Mutating a nanobody against a Streptomyces PucR family transcriptional regulator

Target, the PucR family regulator (possibly a single domain): MSAVDEQAAAPTAPAAEDPIDVGTIEATIAAALRSGTSSMHAGEIVDLERMLRGHIALLLPSARQAAERLWRGGIDWHRRTARLDGIERQTRQGLGDSTFSGLVQVQLLARDCLWLLDEYTMRVAP

Starting nanobody, numbered sequentially along the chain: QVQLVESGGGLVQVGGSLRLSCVVSGSVSSLYIMGWYRQAPGKRREMVADITRSGTTIYAGSVKGRFTISRDNAKKTSYLQMNNVKPEDTGVYYCRLLSQEDYWGQGTQVTVSS

A model of the two together, with the target as the first chain:
């Protein structure tokens, strides 16, 4: 009972009881950032966008929480907070609400997701 | 200076095997996704295989079951084991490292002869 709050999954995802599936997130990022994706189908783009937005939503709260542990007068806090704010702005843009093509939007989301996943992985690594 | 150096390319008979290696040299903050691409004359460069840091592998449909990608993080090396090669596997093979930036090797020629 007392160990529940140690890894209560509160810092991870809205469905906090399950660990984040790093492999699935990595596969989505790999697909989205594969070179030569200019021939990707519109349906694939929509699917990748949905998955990337879900992955970002899963990772972002714990990244915010980790940033709150930094000294707020420091450059690292400001830099990380600015990056997280940018990620939130990027995820609010839809495929139809952007001046970017759907593929460019997916690639930007994938870069955001990669940054978040790398941060997550370093925090939970033994 | 990050450099990716491929080796192991060459001439191989149809149905044969070949192993490609790619060594990453220089200071890289992350060896996140390592991959192999290929380009045949007159065609676009296409993905062959990716392997993530956690070991998840992804293959092009045309090579599934014949090629195997692996990596050795301590040696900063990826490998592409090509088995049961076919004429359509002929091309220049490039290794790729997705880190904070994209890095590419210079390519190694693979030629499948009958």
């Amino acid at each position: 009972m007392s160990a529940v709050d140690e890894q209560a999954a509160a810092p991870t995802a809205p469905a906090a009881e399950d660990p984040i599936d790093v492999g699935t997130i990595e596969a989505t990022i790999a697909a989205a950032l594969r070179s030569g994706t200019s021939s990707m189908h519109a349906g694939e783009i929509v699917d990748l966008e949905r998955m990337l937005r879900g992955h970002i939503a899963l990772l972002l709260p714990s990244a915010r929480q980790a940033a709150e542990r930094l000294w707020r007068g420091g450059i690292d806090w400001h830099r990380r907070t600015a990056r997280l704010d940018g990620i939130e702005r990027q995820t609010r843009q839809g495929l139809g609400d952007s001046t970017f093509s759907g593929l460019v939007q997916v690639q930007l989301l994938a870069r955001d997701c990669l940054w978040l996943l790398d941060e997550y992985t370093m925090r939970v690594a033994p | 200076q990050v450099q990716l150096v491929e080796s192991g390319g060459g001439l191989v008979q149809v149905g044969g095997s070949l192993r490609l290696s790619c060594v990453v040299s220089g200071s890289v903050s992350s060896l996140y996704i390592m991959g192999w691409y290929r380009q045949a004359p007159g065609k676009r460069r296409e993905m062959v295989a990716d392997i993530t840091r956690s070991g998840t592998t992804i293959y092009a449909g045309s090579v599934k079951g014949r090629f195997t990608i692996s990596r050795d993080n301590a040696k900063k090396t990826s490998y592409l084991q090509m088995n049961n090669v076919k004429p359509e596997d002929t091309g220049v093979y490039y290794c790729r490292l997705l880190s904070q930036e994209d890095y590419w090797g210079q390519g190694t020629q693979v030629t499948v002869s009958s």

All structures and binding outcomes here are computed predictions, not measurements.

Step 1. Ser30Arg/Thr56Arg/Ser99Thr changes three binder residues that only graze the target: Ser30 at Asp118, Thr56 at Gly23, and Ser99 at Arg111 and Leu114. The variant is predicted to engage the target about as tightly as the starting design, which remains the baseline. Arg30 gains a salt bridge to target Asp118 and packs on Met122, but binder Arg96 now lies near target Arg111, and repulsion may offset the gain.

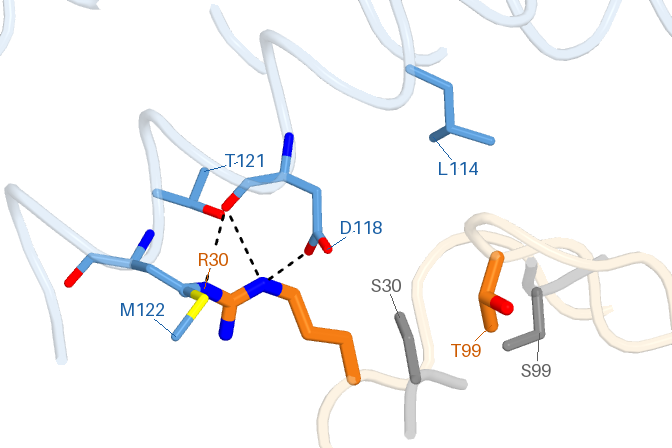
Ser30Arg/Ser99Thr near target Asp118 and Met122, with old side chains gray, new ones orange and target residues blue. Here and below, any dashes link polar atoms that lie close in one sampled model; the description keeps to bonds found in a majority of the models.

Step 2. Ser99Thr/Asp102Glu alters two CDR3 residues that brush target Arg111. There is reason to expect stronger binding, and this becomes the baseline. Thr99's backbone now hydrogen-bonds to Arg111, while Glu102 stays marginal. That bond may explain the gain, but Thr99 did not form it in step 1, so neither mutation earns sole credit.

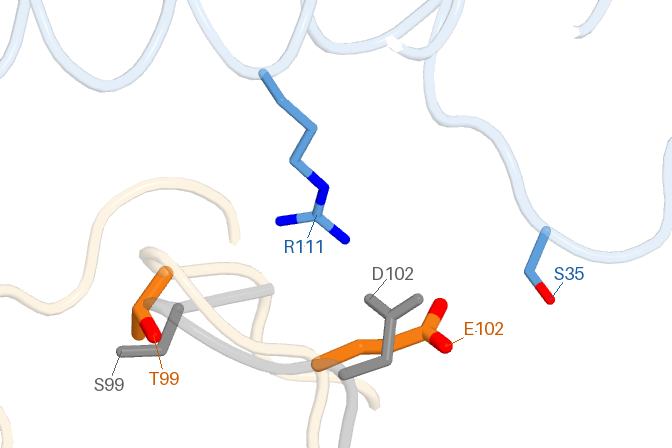
Ser99Thr/Asp102Glu near target Ser35 and Arg111.

Step 3. In Ser29Gly/Tyr32Arg/Thr52Arg, Ser29 has no steady contact, Tyr32 packs on target Leu114 and Asp118, and Thr52 hydrogen-bonds to target Glu26. The combination is predicted to hinder binding severely and is dropped. Arg32 forms salt bridges to target Glu26 and Asp118, but the binder shifts and CDR3 loses its hydrogen bonds to target Arg111. Arg52 pairs with target Glu6 yet approaches the like-charged Arg34, making it a plausible culprit.

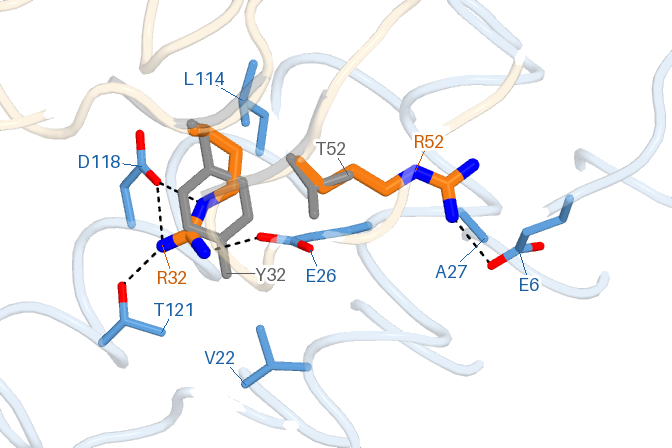
Tyr32Arg/Thr52Arg near target Glu6, Glu26 and Asp118, with the old binder laid onto the new pose.

Step 4. Arg96Ile/Glu101Asp/Glu102Leu replaces Arg96, which hydrogen-bonds to the backbone of target Leu33, and two glutamates at the fringe of target Arg111. Predicted affinity falls steeply, and the baseline stands. No reliable binding arrangement emerges, so explanations are tentative, but isoleucine cannot supply Arg96's side-chain hydrogen bond.

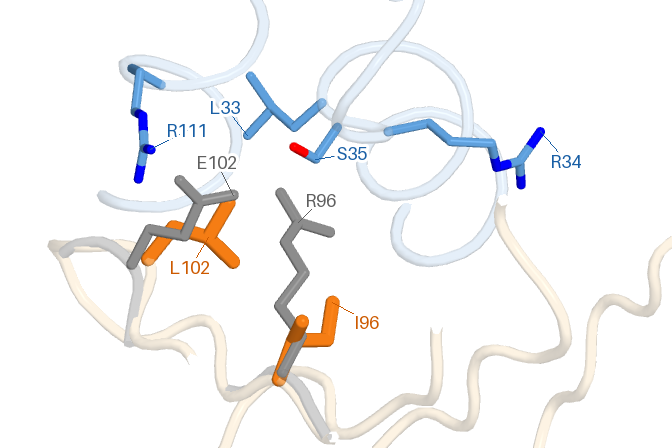
Arg96Ile/Glu102Leu, laid onto the baseline pose, near target Leu33 and Arg111.

Step 5. Ile33Ala/Arg53Leu/Arg96Lys affects Ile33's packing on target Ala30, Arg53's bonds to target Asp118 and Thr121, and Arg96's backbone contact. The variant is expected to bind far more weakly and is discarded. Its placement is uncertain. Lost packing and lost polar bonds could both contribute, and lysine keeps arginine's charge without its hydrogen-bonding geometry.

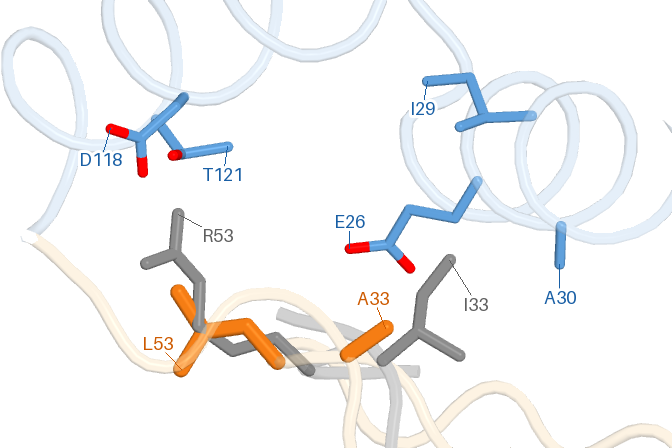
Arg53Leu/Ile33Ala near target Ala30, Asp118 and Thr121.

Step 6. Asp50Gly/Ser54Asp changes Asp50, salt-bridged to target Arg34, and Ser54, whose backbone and side chain hydrogen-bond to target Glu26. This binder is predicted to engage much less tightly, so the baseline holds. The complex cannot be modelled with confidence, perhaps because one mutation removes a charge pair while the other sets two acids together.

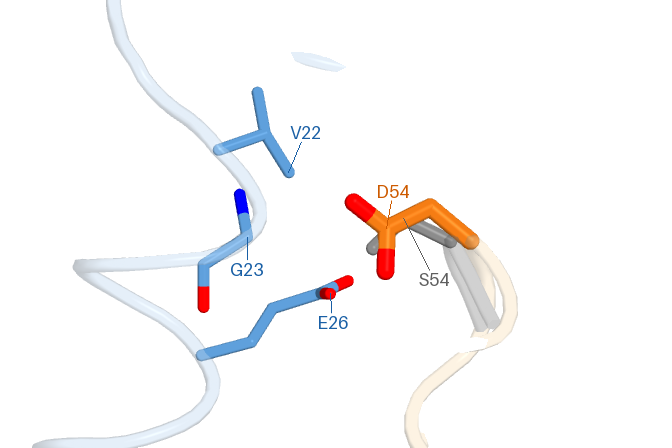
Ser54Asp, laid onto the baseline pose, near target Gly23 and Glu26.

Step 7. Thr52Leu/Ser54Thr/Leu98Phe alters two hydroxyl-bearing partners of target Glu26, plus Leu98, which rests on target Leu33. There is reason to expect much weaker binding, and the set is rejected. No dependable pose is found. Leu52 has no hydroxyl to offer, and the added bulk may crowd the target's helices.

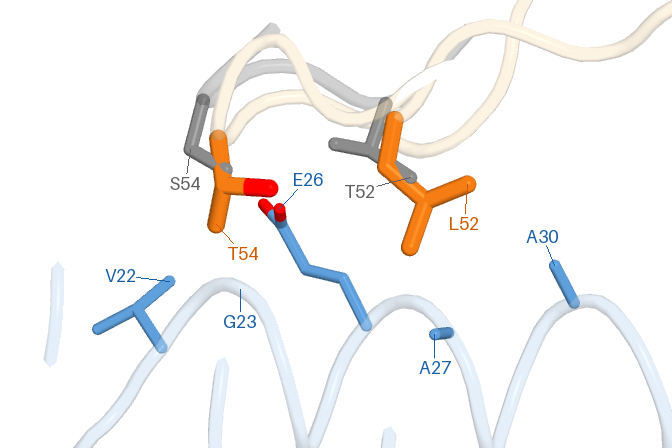
Ser54Thr/Thr52Leu, laid onto the baseline pose, near target Glu26 and Ala30.

Step 8. Ser30Arg/Tyr32Arg/Leu98Val replaces Ser30, now hydrogen-bonded to target Asp118, Tyr32, packed on target Leu114 and Asp118, and Leu98, against target Leu33. The combination is predicted to help binding and becomes the baseline. Arg32 bridges target Glu26 and Asp118, hydrogen-bonds to Thr121 and packs on Leu114 and Leu117. Arg30 bonds to the target backbone at Thr121 and Ala125, Gln100 gains a bond to target Asp118, and Val98 makes only light contact. Arginine's long stem and charged tip seem suited to this patch of leucines and acids, suggesting that the trouble in step 3 came from Arg32's companions.

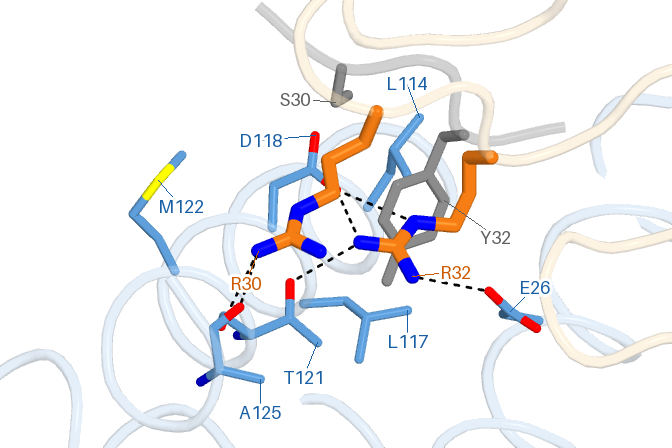
Tyr32Arg/Ser30Arg near target Glu26, Leu114, Asp118 and Thr121.

Step 9. Ile33Leu/Ser54Asn/Val98Thr changes Ile33, packed on target Ile29 and Ala30, Ser54, bonded to target Glu26, and the lightly engaged Val98. Predicted affinity falls sharply, leaving the baseline in place. The binder has no convincing position on the target. These modest substitutions may disturb a close fit, though which matters is unknown.

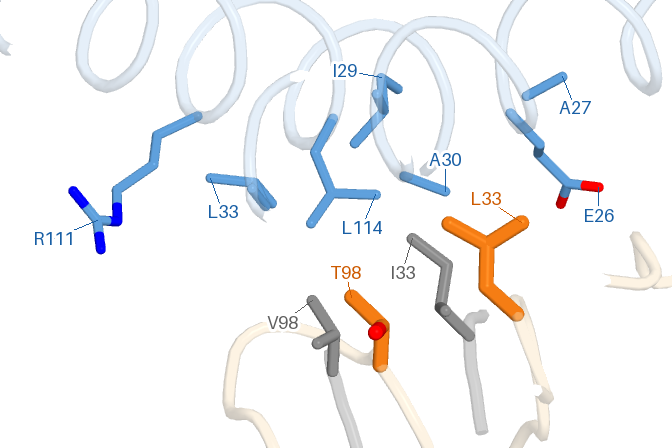
Ile33Leu/Val98Thr near target Ile29, Ala30 and Leu33.

Step 10. Val98Met/Gln100Ile/Glu102Gln replaces two marginal residues and Gln100, which packs on target Trp115 and hydrogen-bonds to Asp118 and Arg111. The variant is expected to bind far more weakly and is set aside. Met98 packs on target Leu33 and Ile100 keeps Trp115, but Gln100's hydrogen bonds vanish, as do those from Thr99 to target Arg111 and Tyr37 to target Ser35. Extra packing apparently cannot repay these losses.

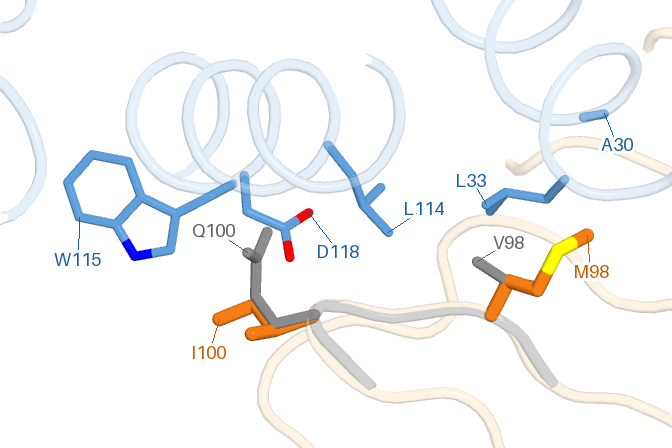
Gln100Ile/Val98Met near target Leu33, Trp115 and Asp118, with the old binder laid onto the new pose.

Step 11. Ile33Tyr/Arg96Ser changes the residue packed on target Ile29 and Ala30 and the one bonded to target Leu33. This binder is predicted to engage much less tightly and is not kept. Its pose is unresolved, but tyrosine may be too large and serine too short.

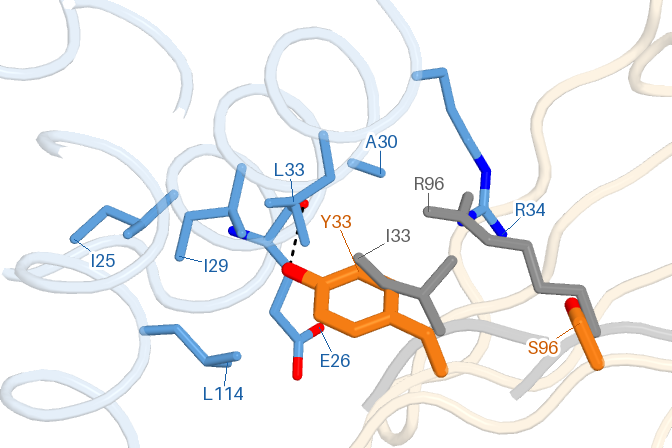
Ile33Tyr/Arg96Ser near target Ile29, Ala30 and Leu33.

Step 12. Arg30Lys/Arg32Ile/Thr52Lys alters Arg30, bonded to the target backbone, Arg32, spanning target Glu26 and Asp118, and Thr52, also bonded to Glu26. There is reason to expect far weaker binding, so the baseline stays. No trustworthy complex results, plausibly because Ile32 cannot form salt bridges and two partners of Glu26 change at once.

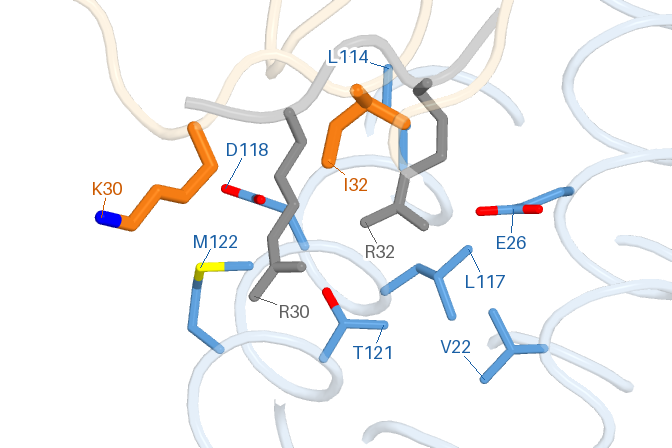
Arg32Ile/Arg30Lys near target Glu26, Asp118 and Thr121.

Step 13. Thr52Lys/Arg96Asp replaces the residues hydrogen-bonded to target Glu26 and Leu33, respectively. The pair is predicted to hinder binding greatly and is dropped. Placement is again uncertain. Aspartate cannot ordinarily donate a hydrogen bond to a backbone carbonyl, and lysine, despite complementing Glu26's charge, may be too long.

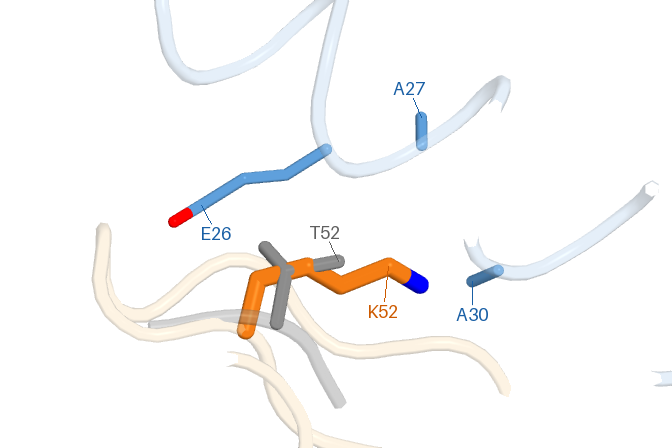
Thr52Lys near target Glu26, Ala27 and Ala30.

Step 14. Ser54Tyr/Val98Glu changes Ser54, held by target Glu26, and Val98, which skims target Leu33, Arg111 and Leu114. Predicted affinity plunges, and the baseline is unchanged. With no credible pose, one can only suspect that the ring crowds Glu26 or that a charge sits poorly between leucines.

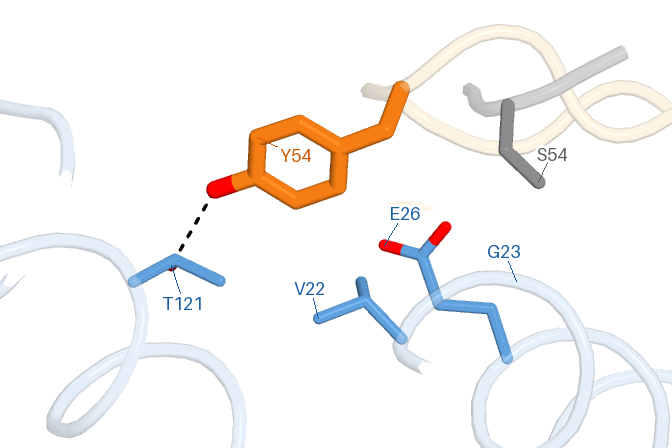
Ser54Tyr near target Val22, Gly23 and Glu26.

Step 15. In Leu31Met/Arg53Ser/Ile58Ala, Leu31 has no steady contact, Arg53 now only grazes target Glu26, and Ile58 brushes target Ala27 and Ala30. The variant is predicted to bind more strongly and becomes the baseline. Ser53 adds a hydrogen bond to Glu26, while Met31 and Ala58 contribute little contact. Arg32 gains a backbone partner in target Leu117 and Glu102 a salt bridge to target Arg111. These gains may outweigh the loss of Arg30's bond to target Thr121 and Trp104's packing on target Ser35.

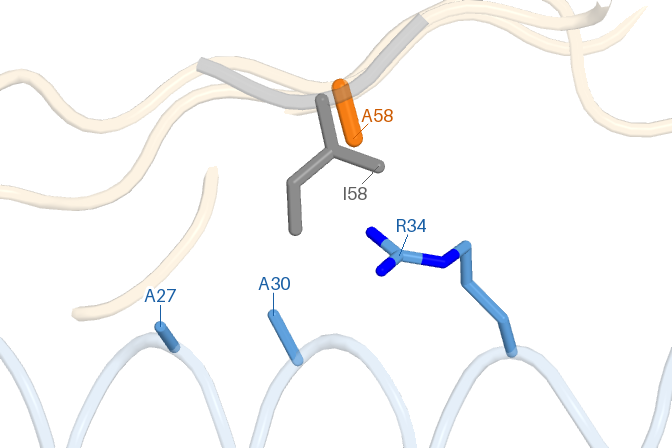
Ile58Ala near target Ala27, Ala30 and Arg34.

Step 16. Arg32Met/Ser54Asn/Thr99Trp replaces two partners of target Glu26, along with Thr99, whose backbone bonds to target Arg111. This binder is predicted to engage far less tightly and is rejected. Met32 retains packing but no polar bonds, Asn54 and Trp99 hardly reach the target, and the pose moves. Arg30 picks up Glu26 while Thr52 loses its bond to it, suggesting a disrupted network.

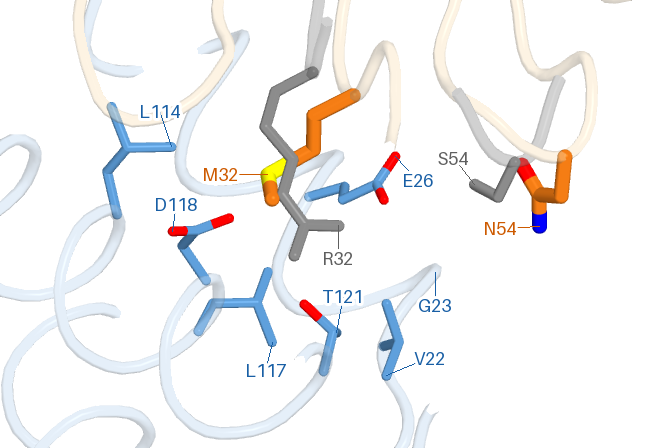
Arg32Met/Ser54Asn near target Glu26, Leu114 and Asp118.

Step 17. Arg32Leu/Thr52Tyr/Gln100Met changes three residues that hold target Glu26, Asp118 or both through polar bonds. There is reason to expect much weaker binding, and the baseline remains. All three replacements merely pack, the binder shifts, and Arg96 and Thr99 lose their hydrogen bonds. The target's acids probably need polar partners as well as surface coverage.

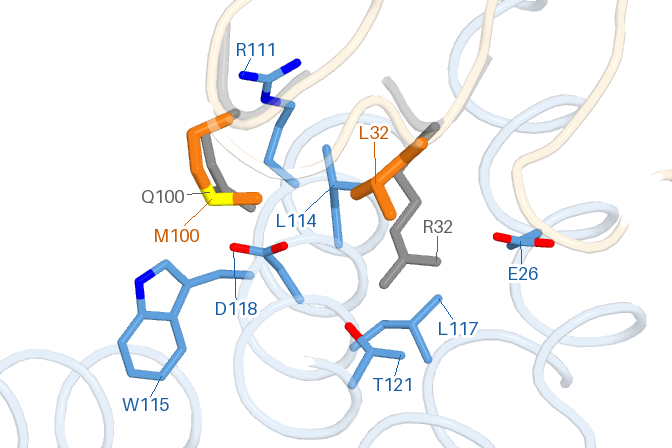
Arg32Leu/Gln100Met near target Leu114, Trp115 and Asp118.

Step 18. Arg30Tyr/Ile33Val/Val98Trp alters Arg30, resting on target Thr121, Ile33, on target Ile29 and Ala30, and the lightly engaged Val98. The combination is predicted to hinder binding and is not kept. Tyr30 bonds to target Met122's backbone and Trp98 packs on target Leu33, but Val33 no longer packs on Ile29. Thr52, Arg96 and Thr99 lose their hydrogen bonds, perhaps because the larger rings displace the loops.

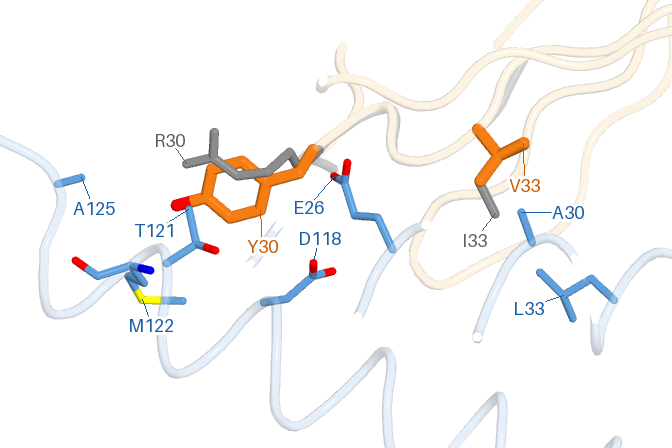
Arg30Tyr/Ile33Val near target Ala30, Thr121 and Met122.

The best design comes from step 15 and carries Ser30Arg/Leu31Met/Tyr32Arg/Arg53Ser/Ile58Ala/Leu98Val/Ser99Thr/Asp102Glu. Its interface is modelled with confidence, and its predicted binding is far stronger than the starting design's.

Final sequence: QVQLVESGGGLVQVGGSLRLSCVVSGSVSRMRIMGWYRQAPGKRREMVADITSSGTTAYAGSVKGRFTISRDNAKKTSYLQMNNVKPEDTGVYYCRLVTQEEYWGQGTQVTVSS

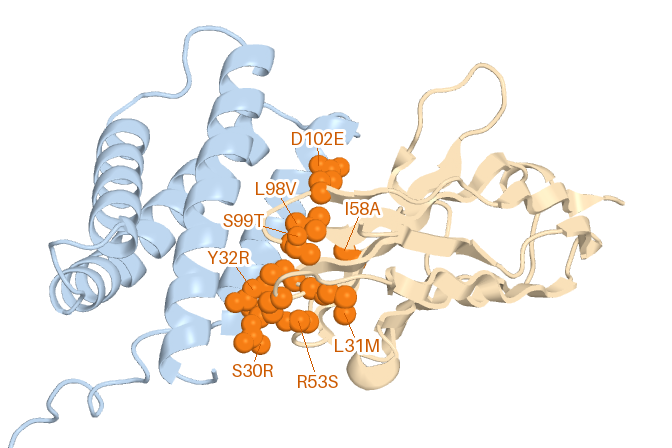
The final complex, with the target pale blue, the binder pale orange and side chains that differ from the start as orange spheres.

Because mutations always came in groups, the lessons for single positions are inferences. The predictions favor surrounding target Glu26 with small hydroxyl residues (binder Thr52, Ser53 and Ser54) and linking it to target Asp118 through Arg32, whose stem covers target Leu114 and Leu117. They favor acids opposite the target's arginines: Asp50 for Arg34 and Glu102 for Arg111. Binder Ile33 supplies hydrophobic packing on target Ile29 and Ala30, while Met47 rests on target Arg34 and Arg30 on target Thr121. In CDR3, the preferred pattern is Arg96 bonding to target Leu33's backbone, a compact valine at 98, Thr99's backbone holding target Arg111, and Gln100 serving target Trp115 and Asp118. The predictions argue against larger or charged residues at binder positions 52 and 54, replacing Ile33 or Arg96, and trading the polar bonds at 32 and 100 for hydrophobic contact alone.